Scientist: The target is the preprotein translocase subunit SecB from Petrotoga: MKKTDKKISILKDIILKDIFLESVFFERTSKEVVEKISEISIERGYVYEQKNIDLNLIVTYRIFLEGEKKRIAYYVVTFREIFETGIDFGSFSKNKRAKKYFLKNFVDGVLWPYIRIYLDEILIKAALPNIVLPLSIGNHQIDSQDNKL

The starting design is a 93-residue minibinder: SSSSLNLRIRFKFEDGRIEIIIIDDPDDDGDDGDDADIIKYVVDLENNILYIIRFDEDGNPTTEEVPLTDEEREEFKKFLSSNFFFEILELLQ

Backbone model:
Amino acid sequence: MKKTDKKISILKDIILKDIFLESVFFERTSKEVVEKISEISIERGYVYEQKNIDLNLIVTYRIFLEGEKKRIAYYVVTFREIFETGIDFGSFSKNKRAKKYFLKNFVDGVLWPYIRIYLDEILIKAALPNIVLPLSIGNHQIDSQDNKL
Amino acid sequence: SSSSLNLRIRFKFEDGRIEIIIIDDPDDDGDDGDDADIIKYVVDLENNILYIIRFDEDGNPTTEEVPLTDEEREEFKKFLSSNFFFEILELLQ
Repeated sequence: MKKTDKKISILKDIILKDIFLESVFFERTSKEVVEKISEISIERGYVYEQKNIDLNLIVTYRIFLEGEKKRIAYYVVTFREIFETGIDFGSFSKNKRAKKYFLKNFVDGVLWPYIRIYLDEILIKAALPNIVLPLSIGNHQIDSQDNKL
Repeated sequence: SSSSLNLRIRFKFEDGRIEIIIIDDPDDDGDDGDDADIIKYVVDLENNILYIIRFDEDGNPTTEEVPLTDEEREEFKKFLSSNFFFEILELLQ
């Protein structure tokens, strides 16, 4: 078993206790009717805070909608995930493959359905072209050892 | 502490072509080649090929060419004519 697999196995004891929305920002920068979105960019960043067993991840997604050479809209959503774990996240996150596994499965996999619904709602309210998003961007389960093969 | 930007995904749709770039950089400044996973997908409907471009630890690209099946081609054409941006990722994964 690789070092990364051993680090991932300690995630089985982590408990996700709560998720809530901390902030939302949306701006439609196009003043005209928009018929087509030609480019979508998604950026994700996070910071963490940990005190004893309480691990908080503050996760921000930034979504940019572009037309032909013009920004159409900008959308920023920040979530807080609260985990209970005996893992010292500072030490854990030094293993980059284990950190990537965690971010994919415990952050993106968990938060993606909320992002999909929120984006769909705000596009309708902003009279922008409807973007039908999938329910997930992949089939990732917590018990899976490899999330991409 | 400040927010760190460590995942970036871009979808670009053009006539007969879909580009998807995924940059997964788990926020270490000094290890772009080792820590940043960059994968680029290019669906070329004119030539009926999926190009998968991966970068090794030295930053050298390797390109895999995957002929599209008739079913895959029709699904990708549907994405070009619709707003189903993220269903494309399911087909590629």

How does it sit?

Colleague: Its first strand pairs, backbone to backbone, with target residues Ser38 to Tyr46. Binder Phe84, Phe85 and Glu87 rest against a nonpolar patch formed by target Ile40, Ile131, Val132 and Pro134, while binder Asp37 makes a salt bridge with target Lys100. All structures and binding effects here are computed estimates, untested by experiment.

Scientist: Could you tell me whether the binder mutations Asn6Asp, Glu87Gln and Glu90Ser improve affinity?

Colleague: No, predicted affinity is steady, so the starting design stays. Asp6 turns a hydrogen bond with target Arg44 into a salt bridge, but Gln87 leaves target Pro134 and the pose shifts. Position 90 has no stable contact either way. The gain and loss may cancel.

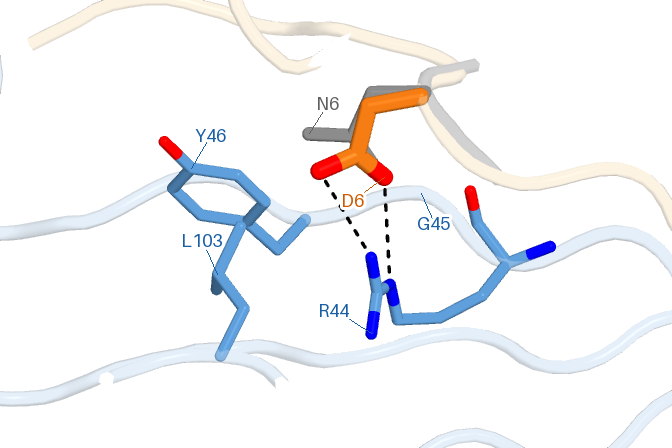
Asn6Asp beside target Arg44, Tyr46 and Leu103, with the old side chain gray, the new one orange and target residues blue. In every panel, a dashed line is a polar contact in that particular model; the description keeps to bonds found in a majority of the models.

Scientist: Characterise the binding outcome of Leu7Val, Asp31Phe and Phe85Met.

Colleague: Impaired binding is predicted. Val7 still pairs with target Arg44, and position 31 stays off the interface. Phe85 lay against target Ile40 and Ile131, whereas methionine only grazes target Val132 to Pro134. Losing the ring's broad surface may matter, though that mutation isn't isolated.

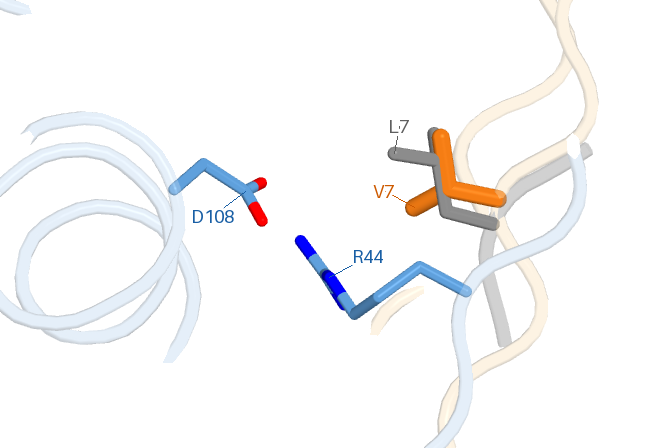
Leu7Val with target Arg44 and Asp108.

Scientist: What affinity change is expected for Arg8Phe, Asp44Glu and Asn47Gly?

Colleague: An increase, and all three carry forward into the best design so far. Arg8 touched target Glu43; Phe8 spans target Ser41 too, plausibly because a flat ring lies well across a strand. The other two sites make no lasting contact. Binder Lys12 and Phe13 now reach target Glu39 and Lys36 respectively, although binder Arg10 loses its salt bridge to that glutamate.

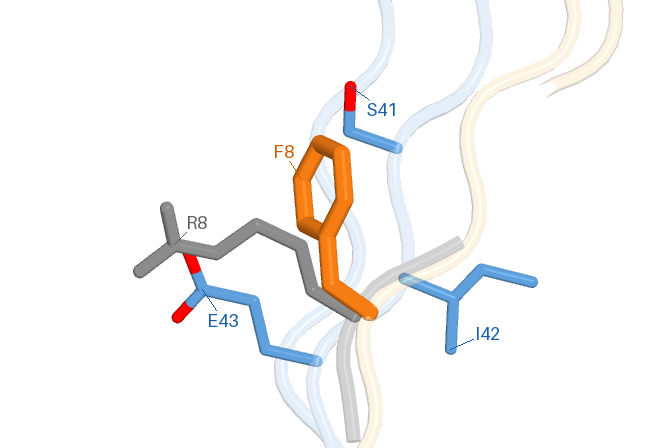
Arg8Phe with target Ser41, Ile42 and Glu43.

Scientist: Ser4Ile, Asp24Ser and Phe85Met on that new design: keep or toss?

Colleague: Toss; modelled binding worsens. Position 4 loses its backbone hydrogen bond to target Tyr46, and position 24 lets go of target Lys100. Residue 85 moves from target Ser38 to target Pro134 and bonds with the backbone of target Val132, apparently too little compensation.

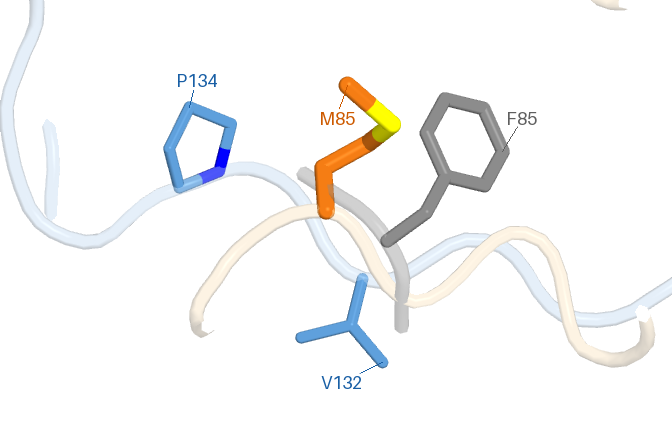
Phe85Met with target Val132 and Pro134, the old binder overlaid on the new pose.

Scientist: Does binding rise after Ile22Leu, Leu80Trp and Phe84Ser?

Colleague: No, it is predicted to fall sharply, and the binder cannot be placed reliably. Previously Ile22 brushed target Gly138, Leu80's backbone bonded to target Lys36, and Phe84 covered target Val132. Removing that ring or adding a bulky tryptophan could be responsible, but there are no trustworthy new contacts to judge by.

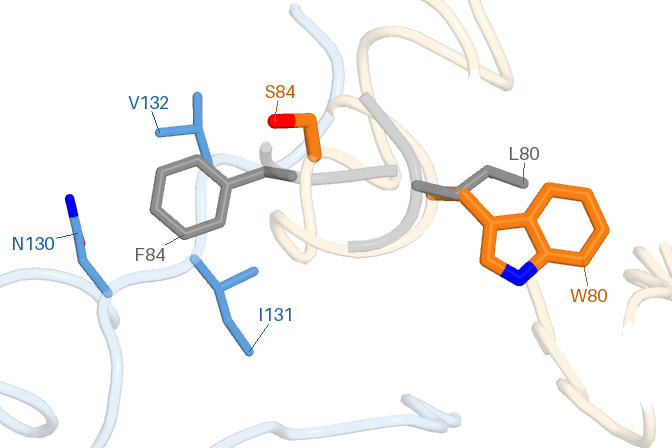
Phe84Ser and Leu80Trp laid onto the earlier pose, with target Asn130, Ile131 and Val132.

Scientist: Predict how Pro26Ser, Phe86Tyr and Glu87Phe affect complex formation.

Colleague: It is predicted to be disfavoured. Ser26 gains contact with target Lys100, but position 87 loses its light touch on target Val132. Tyr86 moves to that valine from target Ile40 and Ile131, perhaps because its hydroxyl suits those nonpolar side chains poorly.

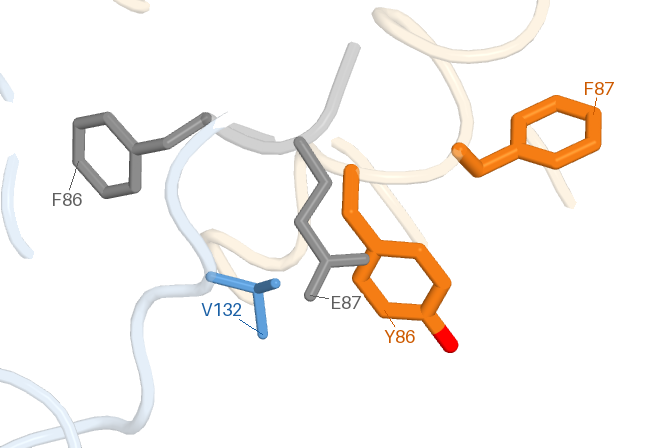
Phe86Tyr and Glu87Phe with target Val132, the old binder overlaid on the new pose.

Scientist: Would Ser4Arg, Phe85Trp and Glu90Met improve affinity?

Colleague: No, computed affinity is about level, so they aren't kept. Arg4 loses the backbone bond to target Tyr46, Trp85 leaves target Ser38, and Met90 retains target Pro134 without glutamate's hydrogen bond to the backbone of target Leu135. Binder Glu87 takes over that bond, possibly cushioning the losses.

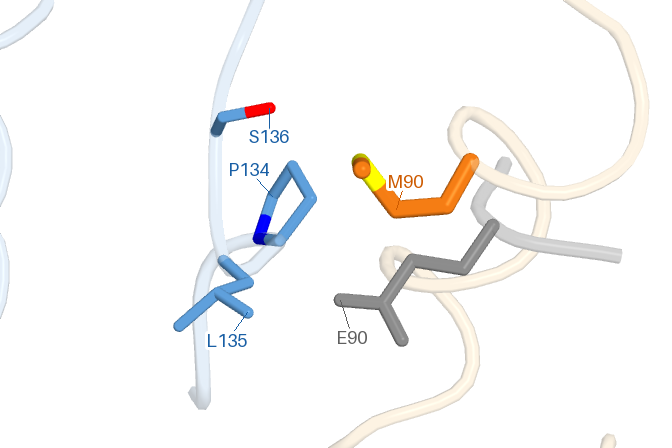
Glu90Met with target Pro134, Leu135 and Ser136.

Scientist: How would you characterise Lys12Thr, Asp27Gln and Glu87Tyr?

Colleague: Binding is impaired in the prediction. Lys12 lay against target Glu39, which the shorter, uncharged threonine hardly reaches. Tyr87 loses a faint contact with target Val132, and position 27 stays free. The pose also shifts, making blame hard to assign.

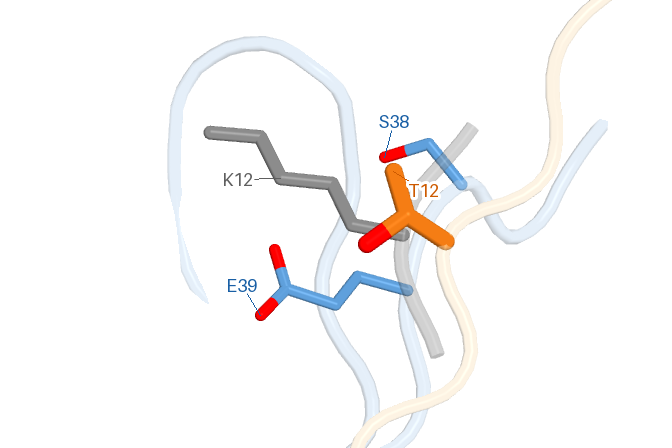
Lys12Thr with target Ser38 and Glu39.

Scientist: What is the expected affinity change for the Arg10Asn, Ile22Leu and Gln93Thr variant?

Colleague: A large decrease. Asn10 stays against target Glu39 and adds hydrogen bonds to it and target Ser41, while positions 22 and 93 leave target Gly138. As the binder shifts, its Ile9 and Phe11 come off target Ile137 and Pro134. The new polar bonds seem not to repay the lost hydrophobic packing.

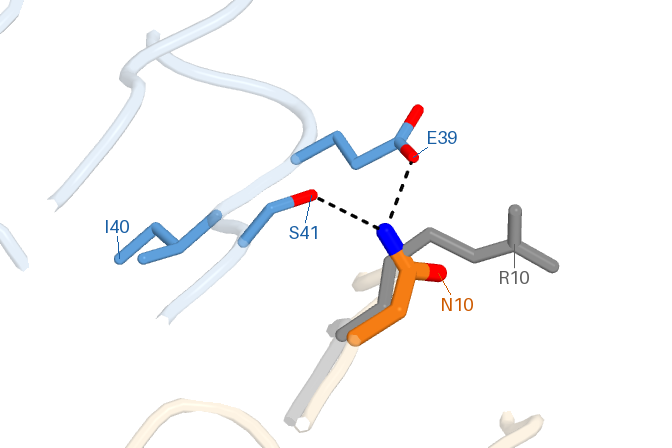
Arg10Asn with target Glu39, Ile40 and Ser41.

Scientist: Lys40Arg with Phe86Leu: keep or toss, binding-wise?

Colleague: Toss; predicted binding worsens. Binder position 40 has no stable contact before or after. Leu86 trades target Ile40 and Ile131 for target Pro134 and Leu135, which may leave the isoleucines less well covered.

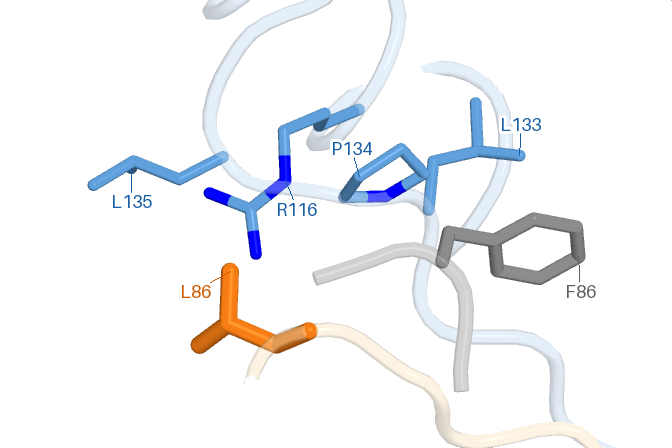
Phe86Leu with target Arg116 and Leu133 to Leu135, the old binder overlaid on the new pose.

Scientist: Determine whether binding rises after Glu87Met and Gln93His.

Colleague: No, it falls in the model. Position 87 loses its slight contact with target Val132, and position 93 comes away from target Gly138. Neither new side chain finds a steady partner, suggesting a looser hold at this end of the binder.

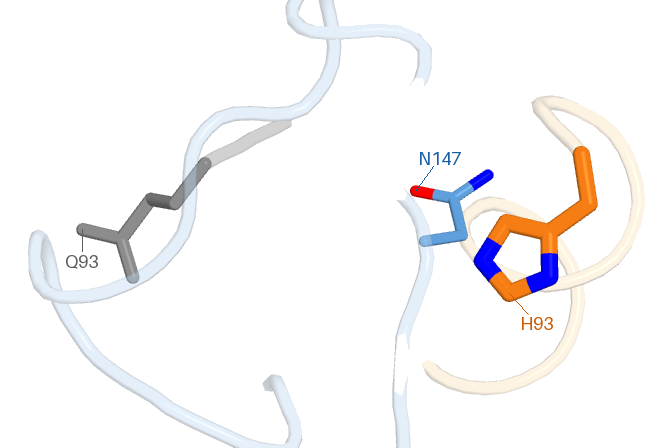
Gln93His with target Asn147, the old binder overlaid on the new pose.

Scientist: What do Asp27Glu and Asp32Glu do to complex formation?

Colleague: They are predicted to leave it essentially unaffected, and aren't carried forward. Neither loop aspartate had a firm contact, and the longer Glu32 merely skims target Lys96, against which binder Asp35 stops packing. Conserving charge at the periphery probably changes little.

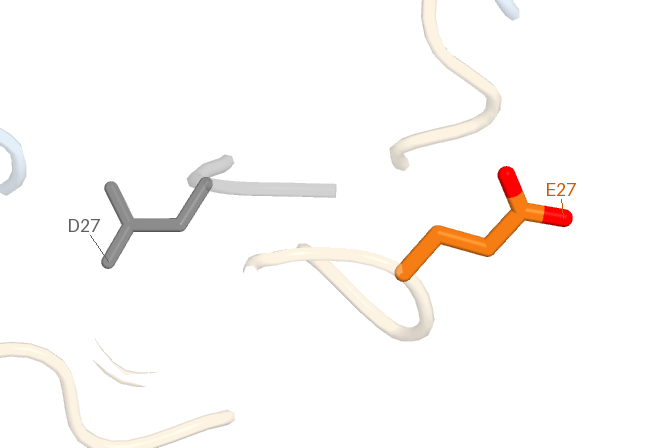
Asp27Glu, the old binder overlaid on the new pose, with no target residue near enough to draw.

Scientist: Can you tell me whether Asn6Gln, Leu7Val and Asp24Leu improve affinity?

Colleague: No, predicted affinity drops steeply, and no dependable pose emerges. Asn6 and Leu7 both paired with target Arg44, with Asn6 also against target Tyr46, while Asp24 met target Lys100. Reshaping the paired strand while removing an acid beside a lysine may be too much together.

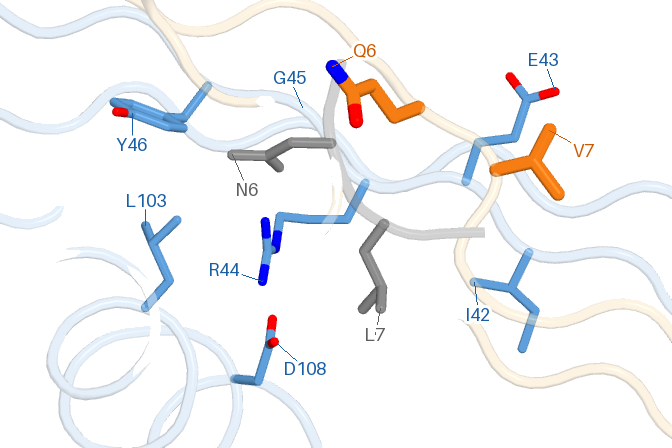
Leu7Val and Asn6Gln laid onto the earlier pose, with target Ile42 to Tyr46, Leu103 and Asp108.

Scientist: Characterise binding with Glu14Asp and Tyr41Trp.

Colleague: Greatly impaired, by prediction. Position 14 swaps a marginal contact with target Lys69 for one with target Lys36, and position 41 stays off the target, so their own contacts don't explain it. The binder does shift, pulling its Ile9 and Phe11 from target Ile137 and Pro134.

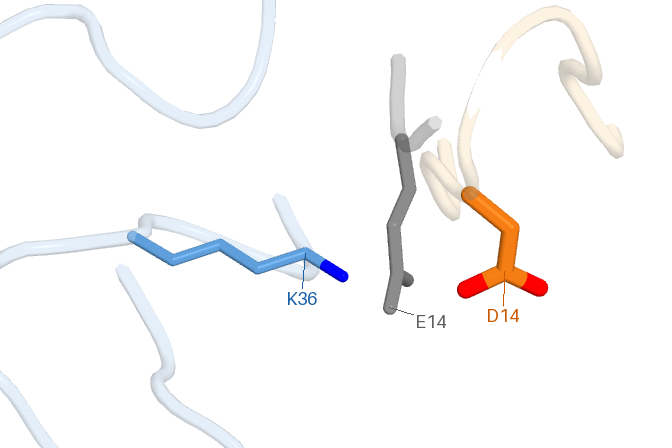
Glu14Asp with target Lys36, the old binder overlaid on the new pose.

Scientist: What affinity change should we expect from Ser81Ala and Phe86Leu?

Colleague: A large predicted increase, and both are kept. Ala81 gives up a weak contact with target Lys36. Leu86 releases target Ile40 but stays on target Ile131. Binder Phe13 gains target Ile37 and Ser38, and binder Ile9 reaches target Trp112. Smaller side chains may let the strand settle in, but Phe86Leu fared worse alongside Lys40Arg, so leucine alone can't take the credit.

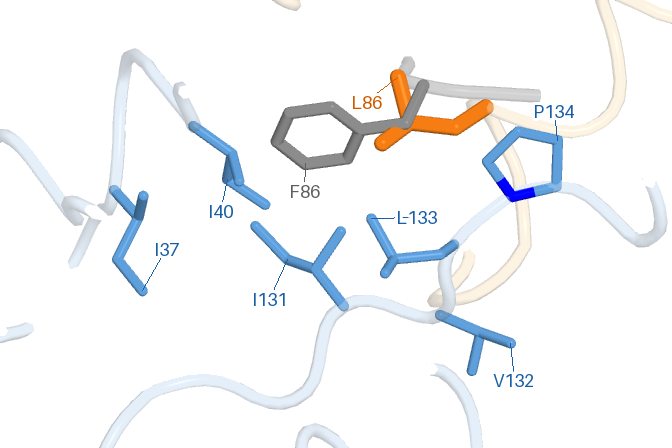
Phe86Leu with target Ile37, Ile40 and Ile131 to Pro134.

Scientist: Which design is best overall?

Colleague: The one combining Arg8Phe, Asp44Glu, Asn47Gly, Ser81Ala and Phe86Leu. It is predicted to bind far better than the start, with a confidently modelled interface.

Its sequence is: SSSSLNLFIRFKFEDGRIEIIIIDDPDDDGDDGDDADIIKYVVELEGNILYIIRFDEDGNPTTEEVPLTDEEREEFKKFLASNFFLEILELLQ

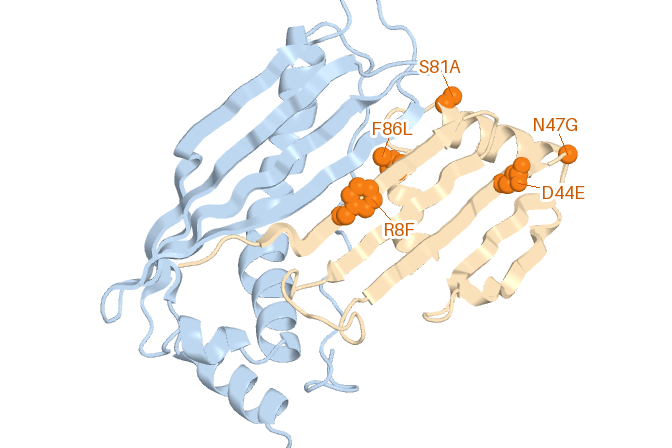
The whole final complex, target pale blue and binder pale orange, with side chains that differ from the start as orange spheres.

Scientist: So what does this target want from a binder?

Colleague: The predictions favour a strand, binder residues 4 to 13, paired along target Ser38 to Tyr46 and bearing large hydrophobic side chains. Binder Phe8 lies over target Glu43, Ile9 meets target Trp112 and Ile137, Phe11 meets target Leu133 and Pro134, and Phe13 meets target Ile37, Ile40 and Ile131.

They also favour nonpolar binder residues at 84, 85, 86 and 89 against the target's loop from Ile131 to Ile137, with binder Asn83 bonding to the backbone of target Val132. Acids suit the surrounding positive charges: binder Asp24, Asp37 and Glu87 form salt bridges with target Lys104, Lys100 and Arg116 respectively.

Since mutations came in groups, the cautions are tentative. No variant replacing binder Asp24, Phe84, Phe85 or Glu87 improves predicted binding, and conservative swaps aren't automatically safe. Above all, the predictions argue against changes that pull binder Ile9 and Phe11 off the target's loop, even in exchange for new hydrogen bonds.